Researcher: The target is an Fe2OG dioxygenase domain-containing protein from Dendrobium.

Target sequence: MISKSLGLEFEKLYDIFKGGIQYFRFNYYPPCPSPEKVFGLCPHSDPVGLTILLQVNDLQGLQIRRKGRWLPVEVIPGAFIVNIGDIIEILCNGKYKSIVHRAVVNNEKERLSVAGFHSLNIGDLVGPIAEIVKGDELLYKSLQFEEYFKQVLASKLEGKTIIDHMKLDK

Starting minibinder: LLEALLALGKTPYATTISVLLFRDASGRRKAIVKTFPRADGKVALRVVKVTDSAPGDDAVRLEFESDRGRTFRFAL

In silico complex, binder last:
Amino acid sequence: MISKSLGLEFEKLYDIFKGGIQYFRFNYYPPCPSPEKVFGLCPHSDPVGLTILLQVNDLQGLQIRRKGRWLPVEVIPGAFIVNIGDIIEILCNGKYKSIVHRAVVNNEKERLSVAGFHSLNIGDLVGPIAEIVKGDELLYKSLQFEEYFKQVLASKLEGKTIIDHMKLDK
Amino acid sequence: LLEALLALGKTPYATTISVLLFRDASGRRKAIVKTFPRADGKVALRVVKVTDSAPGDDAVRLEFESDRGRTFRFAL
């Protein structure tokens, strides 16, 4: 979901994650008799920095939450989908918000997706980057990555609850 | 840390295979792989093979098989 308008900033953000923890998740959704009754993947935001998603086959299933609505993400064969996670929201002092997304299932066809998660490394600081804040009001705490992820564990890895713990009270 | 990373998100109707890549002391890339069944306990995608990186080839290779007989191969 990152556009050309983020071109130079995206390269800088990607460089921050380049040496960090990289983790992949292969989600396999078999055909479902009652697709309206179950989610393939429940609504949430990613607690990592950046998610790069490949939809292996052409079946549409990914949806994002925007302005109170669920919007389908169109499948473009061979294209990657880039989702902003919670760490990028924090690094950018809220300039870009992490995206809430879900996956739905289909009654006739299987779907396989591959998500590449890109995070920071042990010893890195999770907090607003001064070059991005540029004198604006700080909106988020800064924590060492290890302490940030302890909060992730305490929150049972659900939705945007982790980002709430990182916000400064204002 | 590892278990938290592997357990991201809730997948009521999906089988998930989570893969954590790392380098060992020799610089060889390896994977820790864990399969998470659907909420009902069924496993619809299985790990068949995991191949560590080799000299001159920095890719970790994975092979999965679905319960419908379809094979998927990836190089990471």
């Amino acid at each position: 979901m990152i556009s050309k308008s983020l071109g130079l900033e995206f390269e800088k953000l990607y460089d921050i994650f380049k040496g960090g923890i990289q983790y992949f998740r292969f989600n396999y959704y078999p055909p479902c008799p009652s697709p309206e009754k179950v989610f393939g993947l429940c609504p949430h935001s990613d607690p990592v920095g950046l998610t790069i998603l490949l939809q292996v086959n052409d079946l549409q299933g990914l949806q994002i939450r925007r302005k109170g609505r669920w919007l389908p993400v169109e499948v473009i064969p061979g294209a990657f989908i880039v989702n902003i996670g919670d760490i990028i929201e924090i690094l950018c002092n809220g300039k870009y918000k992490s995206i809430v997304h879900r996956a739905v299932v289909n009654n006739e066809k299987e779907r396989l997706s591959v998500a590449g998660f890109h995070s920071l490394n042990i010893g890195d600081l999770v907090g607003p980057i001064a070059e991005i804040v540029k004198g604006d009001e700080l909106l988020y705490k800064s924590l060492q990555f290890e302490e940030y992820f302890k909060q992730v564990l305490a929150s049972k890895l659900e939705g945007k609850t982790i980002i709430d713990h990182m916000k400064l009270d204002k | 840390l590892l278990e938290a990373l592997l357990a991201l998100g809730k997948t009521p109707y999906a089988t998930t295979i989570s893969v954590l890549l790392f380098r060992d002391a020799s610089g060889r890339r390896k994977a820790i792989v864990k399969t998470f069944p659907r909420a009902d306990g069924k496993v619809a995608l299985r790990v068949v093979k995991v191949t560590d990186s080799a000299p001159g080839d920095d890719a970790v290779r994975l092979e999965f098989e679905s319960d419908r007989g379809r094979t998927f191969r990836f190089a990471l």

Modeller: All structures and outcomes here are computed predictions, and real binding may differ.

Researcher: The first step makes L5Y and L76F in the binder. Leu5 touches the target's Ile21 and Phe149 and hydrogen-bonds to Tyr23 through its backbone, while Leu76 rests on Phe24 and Phe26. What happens?

Modeller: The pair is predicted to be neutral, so the starting design remains our template, the best so far. Tyr5 keeps the bond and lies against the target's Tyr23, Phe145 and Phe149, and Phe76 keeps both partners. The rings seem merely to trade one hydrophobic contact for another.

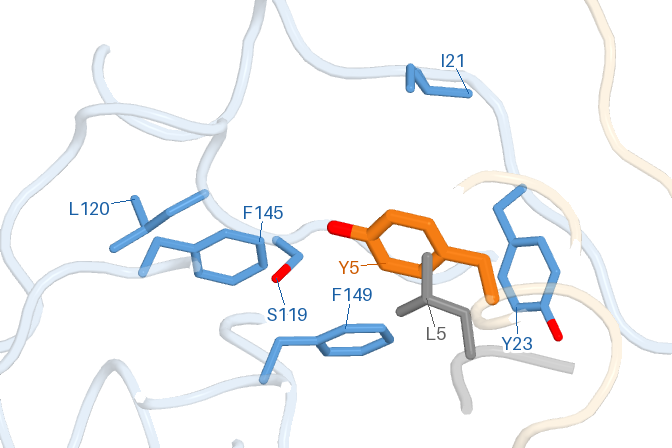
L5Y near the target's Ile21, Tyr23, Phe145 and Phe149, with the old side chain gray, the new one orange and target residues blue. Each close-up shows one of several predicted models, with close polar atoms joined by dashes; a bond that most other predictions lack is treated as absent in the text.

Researcher: What about D67E with F72W? Asp67 grazes the target's Tyr28, and Phe72 sits against Tyr28 and Leu112.

Modeller: This step is predicted to stabilize the complex, and both substitutions enter the template. Trp72 reaches the target's Val56 and Asn57 as well as Leu112, whereas Glu67 only brushes Pro30. The larger ring probably covers this patch better, though neither substitution appears alone.

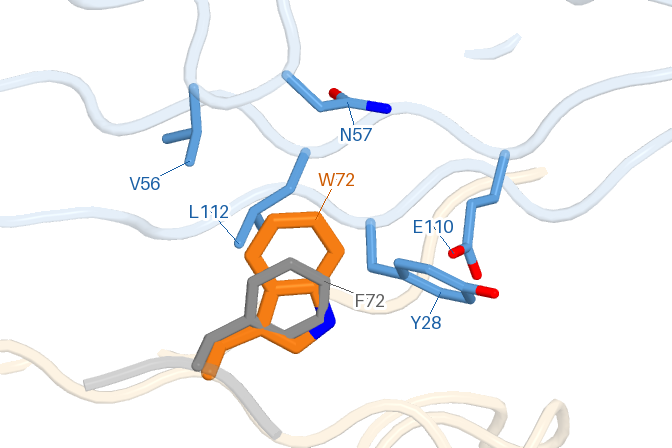
F72W with the target's Tyr28, Val56, Asn57, Glu110 and Leu112.

Researcher: Next come S18F and W72S. Ser18 hydrogen-bonds to the target's Arg25, and Trp72 covers Val56, Asn57 and Leu112.

Modeller: They are predicted to be strongly deleterious, so the template stands. Phe18 lies on the target's Tyr23 and Arg25 without the hydrogen bond, and Ser72 hardly reaches Leu112. Removing the large ring is a plausible cause, but the lost bond may contribute.

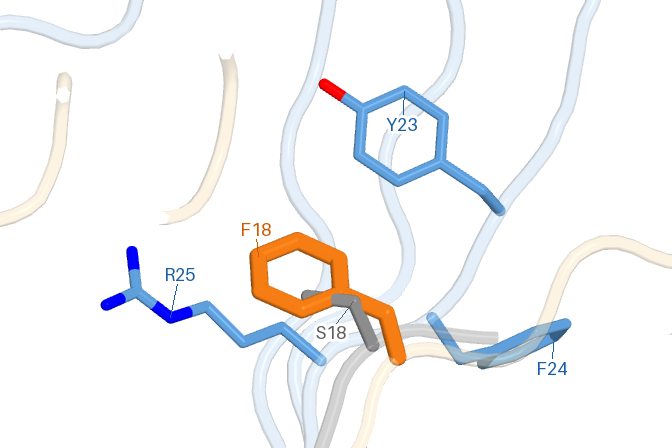
S18F beside the target's Tyr23, Phe24 and Arg25.

Researcher: And E3F with L21P? Glu3 has no lasting target contact, and Leu21, in the binder's first strand, touches the target's Phe24.

Modeller: The combination is predicted to be beneficial and becomes the template. Phe3 also has no stable partner, Pro21 still meets the target's Phe24, and a few contacts elsewhere disappear. The contacts don't explain the gain.

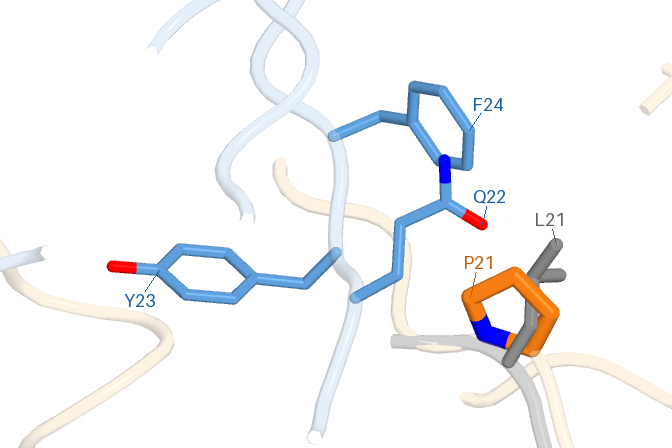
L21P alongside the target's Gln22, Tyr23 and Phe24.

Researcher: How do L45I and R70Q fare? Leu45 leans on the target's Tyr28, and Arg70 forms a salt bridge with Glu110.

Modeller: They are predicted to be neutral and are not kept. Ile45 preserves the hydrophobic contact, while Gln70 only skims the target's Glu110. That salt bridge looks dispensable.

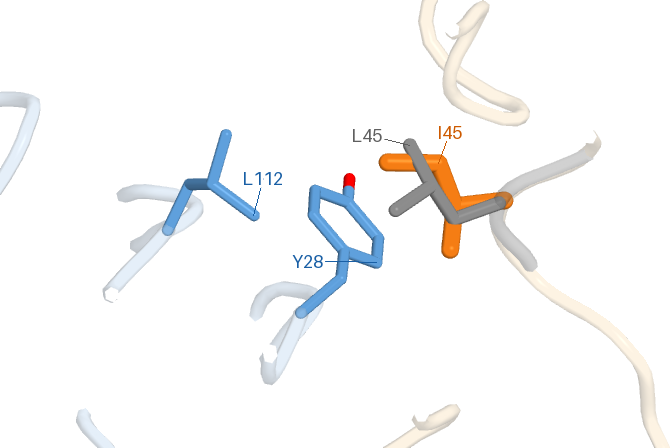
L45I near the target's Tyr28 and Leu112.

Researcher: Take L8S and Y13H. Leu8 touches the target's Pro47 and Lys156, with a backbone hydrogen bond to Arg25. Tyr13 nestles among Pro30, Pro31, Cys32, Val38 and Val105, bonding to the backbones of Pro31 and Phe39.

Modeller: The effect is predicted to be neutral, leaving the template unchanged. Ser8 only grazes the target's Arg25 and Lys156. His13 keeps most of the pocket contacts and the Phe39 bond, and hydrogen-bonds to Pro30's backbone. Another polar ring can apparently do tyrosine's job.

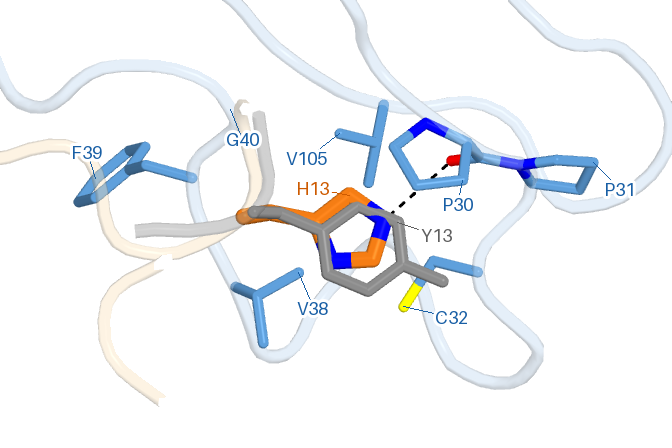
Y13H among the target's Pro30, Pro31, Cys32, Val38, Phe39 and Val105.

Researcher: What of L5F with L76Q? Leu5 now contacts the target's Tyr23 and Phe149, and Leu76 contacts Phe24.

Modeller: This pair is predicted to be neutral, and we keep the template. Phe5 has no persistent target contact, and polar Gln76 still meets the target's Phe24. Neither leucine seems essential.

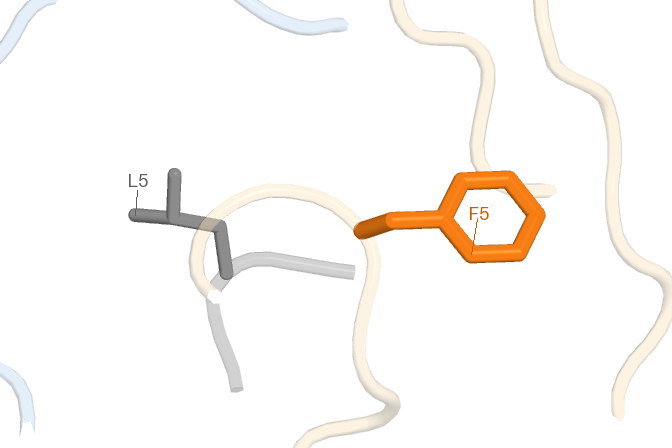
L5F, with the old binder laid onto the new pose and no target residue near enough to draw.

Researcher: Then K10I and L76W? Lys10, in a binder loop, makes a backbone hydrogen bond with the target's Cys42, and Leu76 touches Phe24.

Modeller: Together they are predicted to destabilize the complex severely, and both are dropped. No reliable binding arrangement emerges, so the contacts cannot tell us why. Branched isoleucine might distort the loop, or tryptophan might be too bulky.

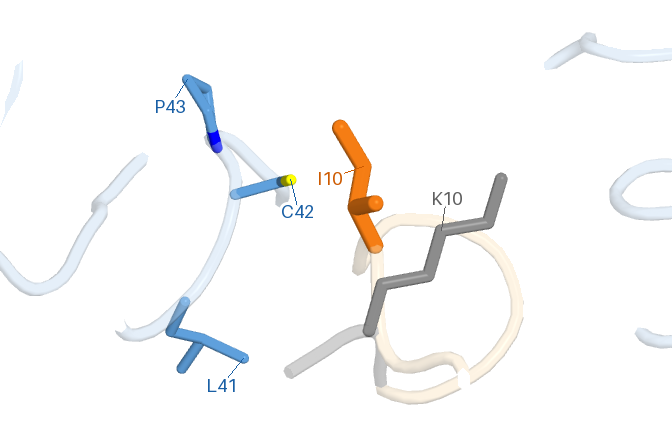
K10I laid onto the earlier design's pose, near the target's Leu41, Cys42 and Pro43.

Researcher: Consider L20W and L62M. Leu20 lies against the target's Tyr23, and Leu62 against Phe26.

Modeller: The step is predicted to be neutral and is not adopted. Trp20 stays on the target's Tyr23, while Met62 has no consistent contact. Position 20 seems to have room for a ring without clearly profiting from it.

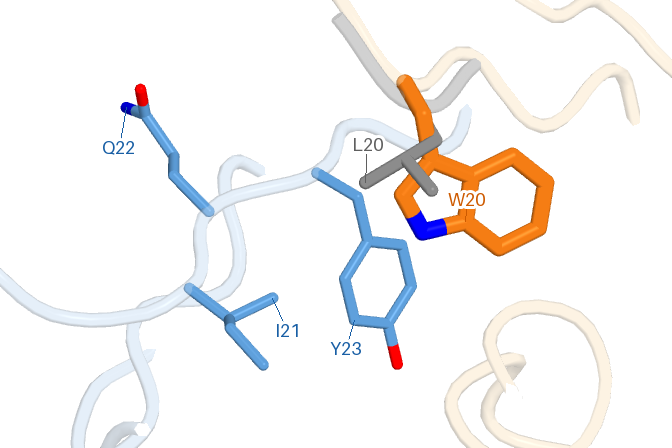
L20W beside the target's Ile21, Gln22 and Tyr23.

Researcher: What do L1M and T15Q do? Leu1 touches the target's Phe149, and Thr15 pairs backbones with Tyr28.

Modeller: They are predicted to be beneficial and join the template. Met1 and Gln15 keep those same contacts. The binder's Ala14 gains a backbone hydrogen bond with the target's Gly40, while Lys10 loses its bond to Cys42 and Arg68 its salt bridge to Glu110. The loop may settle more favorably, but neither substitution can take the credit alone.

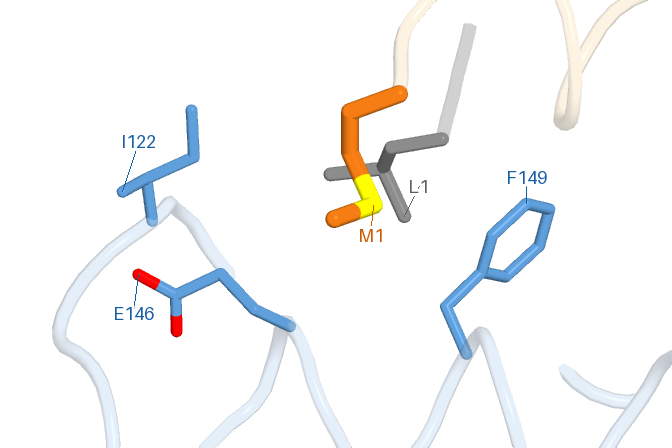
L1M near the target's Ile122, Glu146 and Phe149.

Researcher: How about L5R and L76I? Leu5 still rests on the target's Tyr23 and Phe149, and Leu76 on Phe24.

Modeller: These are predicted to be neutral, so the template holds. Arg5 gives up the aromatic partners and just brushes the target's Arg25, while Ile76 retains Phe24. Tolerating even a charge suggests that position 5 contributes little.

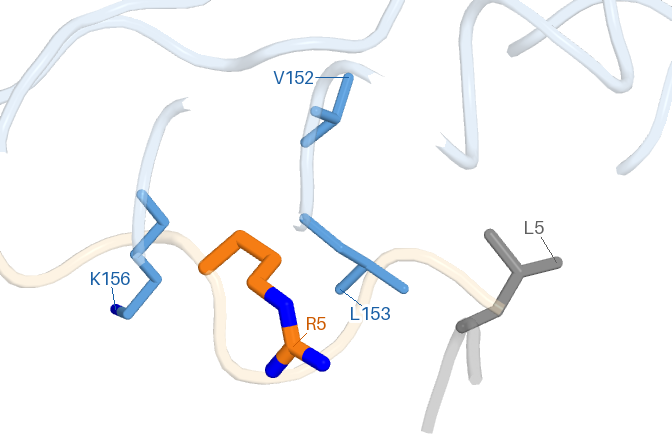
L5R, with the old binder laid onto the new pose, near the target's Val152, Leu153 and Lys156.

Researcher: And F74Y with L76P? Phe74 fits among the target's Phe26, Val56, Leu112 and Val114, and Leu76 meets Phe24.

Modeller: This pair is predicted to be highly deleterious and is discarded. Tyr74 keeps the target's Phe26 and Val114 but loses Val56 and Leu112, while Pro76 still touches Phe24. A hydroxyl may fit poorly in this hydrophobic patch, though proline could also disturb the binder's strand.

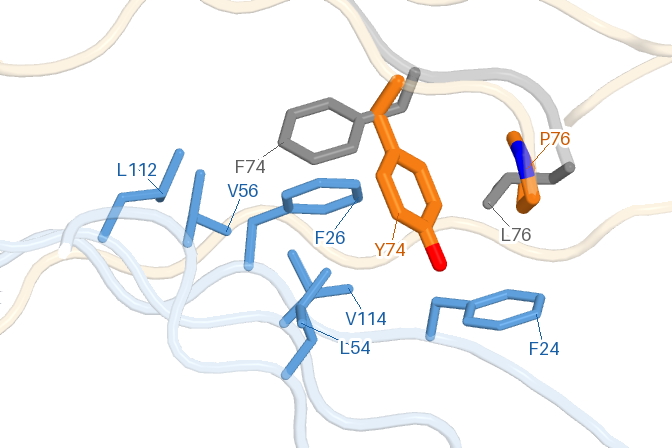
F74Y and L76P with the target's Phe24, Phe26, Leu54, Val56, Leu112 and Val114.

Researcher: Now M1F and S66R. Met1 contacts the target's Phe149, while Ser66 touches Tyr28 and hydrogen-bonds to Glu110.

Modeller: They are predicted to destabilize the complex, so neither is retained. Phe1 adds the target's Ile21, Ile122 and Phe145, and Arg66 forms a salt bridge with Glu110 but leaves Tyr28. The binder's Arg68 loses Pro31 and Glu110, and Thr16 loses its hydrogen bond to Asn27. The new contacts may come at the expense of better-placed ones.

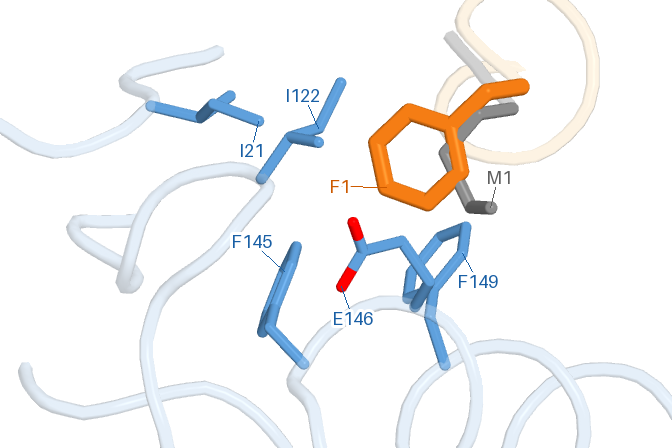
M1F among the target's Ile21, Ile122, Phe145, Glu146 and Phe149.

Researcher: What follows from L5F with Q15T? Leu5 lies on the target's Tyr23 and Phe149, and Gln15 pairs backbones with Tyr28.

Modeller: The result is predicted to be neutral, and the template stays. Phe5 again lacks a stable contact, though the binder's Phe3 and Leu6 now reach those aromatics. Thr15 keeps the backbone pairing, which suggests glutamine itself is not required.

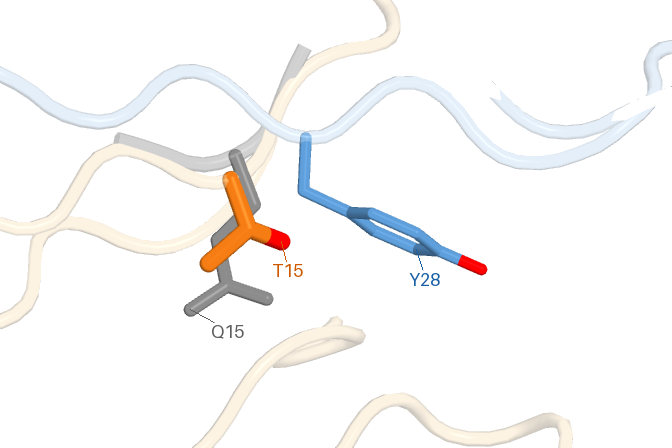
Q15T beside the target's Tyr28.

Researcher: And M1L with P21L? Met1 touches the target's Phe149, and Pro21 touches Phe24.

Modeller: Restoring both leucines is predicted to be deleterious, so Met1 and Pro21 remain. Leu21 keeps the target's Phe24, but Leu1 has no lasting contact. The binder's loop also trades the Gly40 bond back for the Cys42 bond. At least one of Met1 and Pro21 appears to matter.

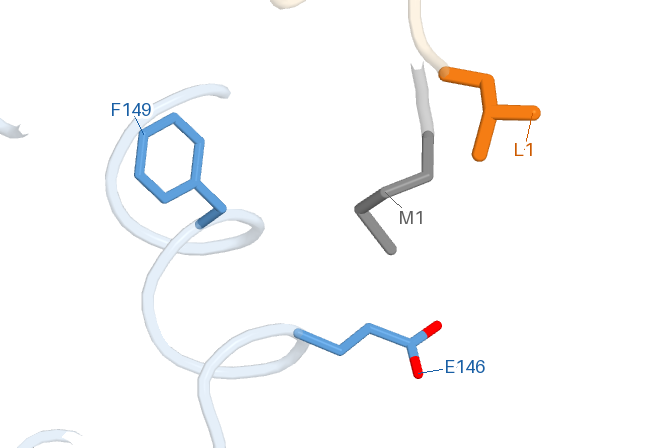
M1L near the target's Glu146 and Phe149.

Researcher: What about Y13V and F74H? Tyr13 sits against the target's Pro30, Cys32, Val38 and Val105, hydrogen-bonding to the Pro30 and Pro31 backbones. Phe74 contacts Phe26, Val56, Leu112 and Val114.

Modeller: The pair is predicted to destabilize the complex greatly and is not kept. No dependable pose is found. Valine lacks the ring and polar group shared by tyrosine and histidine, and His74 brings polarity to a hydrophobic patch, so either could be responsible.

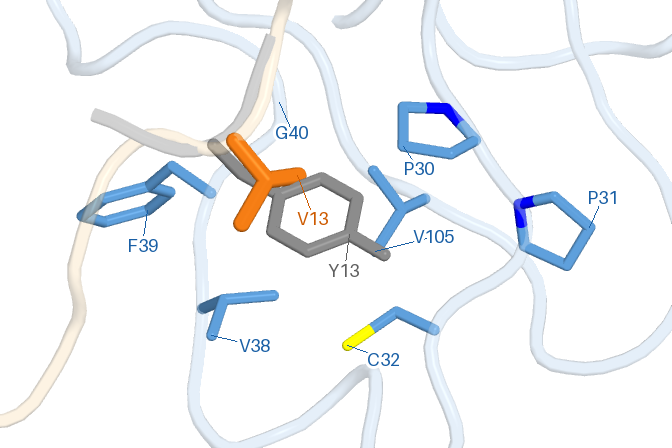
Y13V with the target's Pro30, Pro31, Cys32, Val38, Phe39 and Val105.

Researcher: Which design is best overall?

Modeller: The template carrying L1M, E3F, T15Q, L21P, D67E and F72W. It is predicted to be far better than the start, with a confidently modelled interface.

Final minibinder: MLFALLALGKTPYAQTISVLPFRDASGRRKAIVKTFPRADGKVALRVVKVTDSAPGDDAVRLEFESERGRTWRFAL

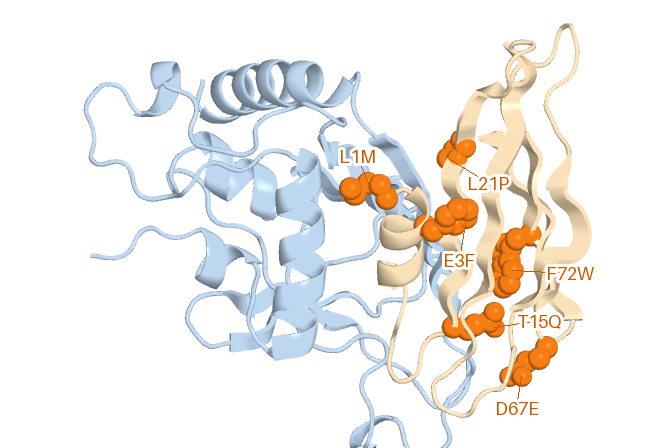
The final complex, with the target pale blue, the binder pale orange and side chains differing from the start as orange spheres.

Researcher: What does this target want from a binder?

Modeller: The predictions favor a strand whose positions 15, 17 and 19 pair backbones with the target's Tyr28, Phe26 and Phe24. Around it, they favor a ring that can hydrogen-bond at binder position 13, by the target's Pro30, and large hydrophobic rings on the patch around Leu112: tryptophan at 72 and phenylalanine at 74. Binder residues Met1, against the target's Phe149, and Pro21, against Phe24, are worth keeping together.

Binder positions 5 and 20 appear permissive, 76 accepts phenylalanine, glutamine or isoleucine, and salt bridges to the target's Glu110 seem optional. The predictions argue against polar rings at 74 and small side chains at 13 or 72. They also suggest caution with tryptophan or proline at 76, isoleucine at 10, phenylalanine at 1 or 18, and arginine at 66. Every substitution comes paired with another, so each of these preferences is an inference.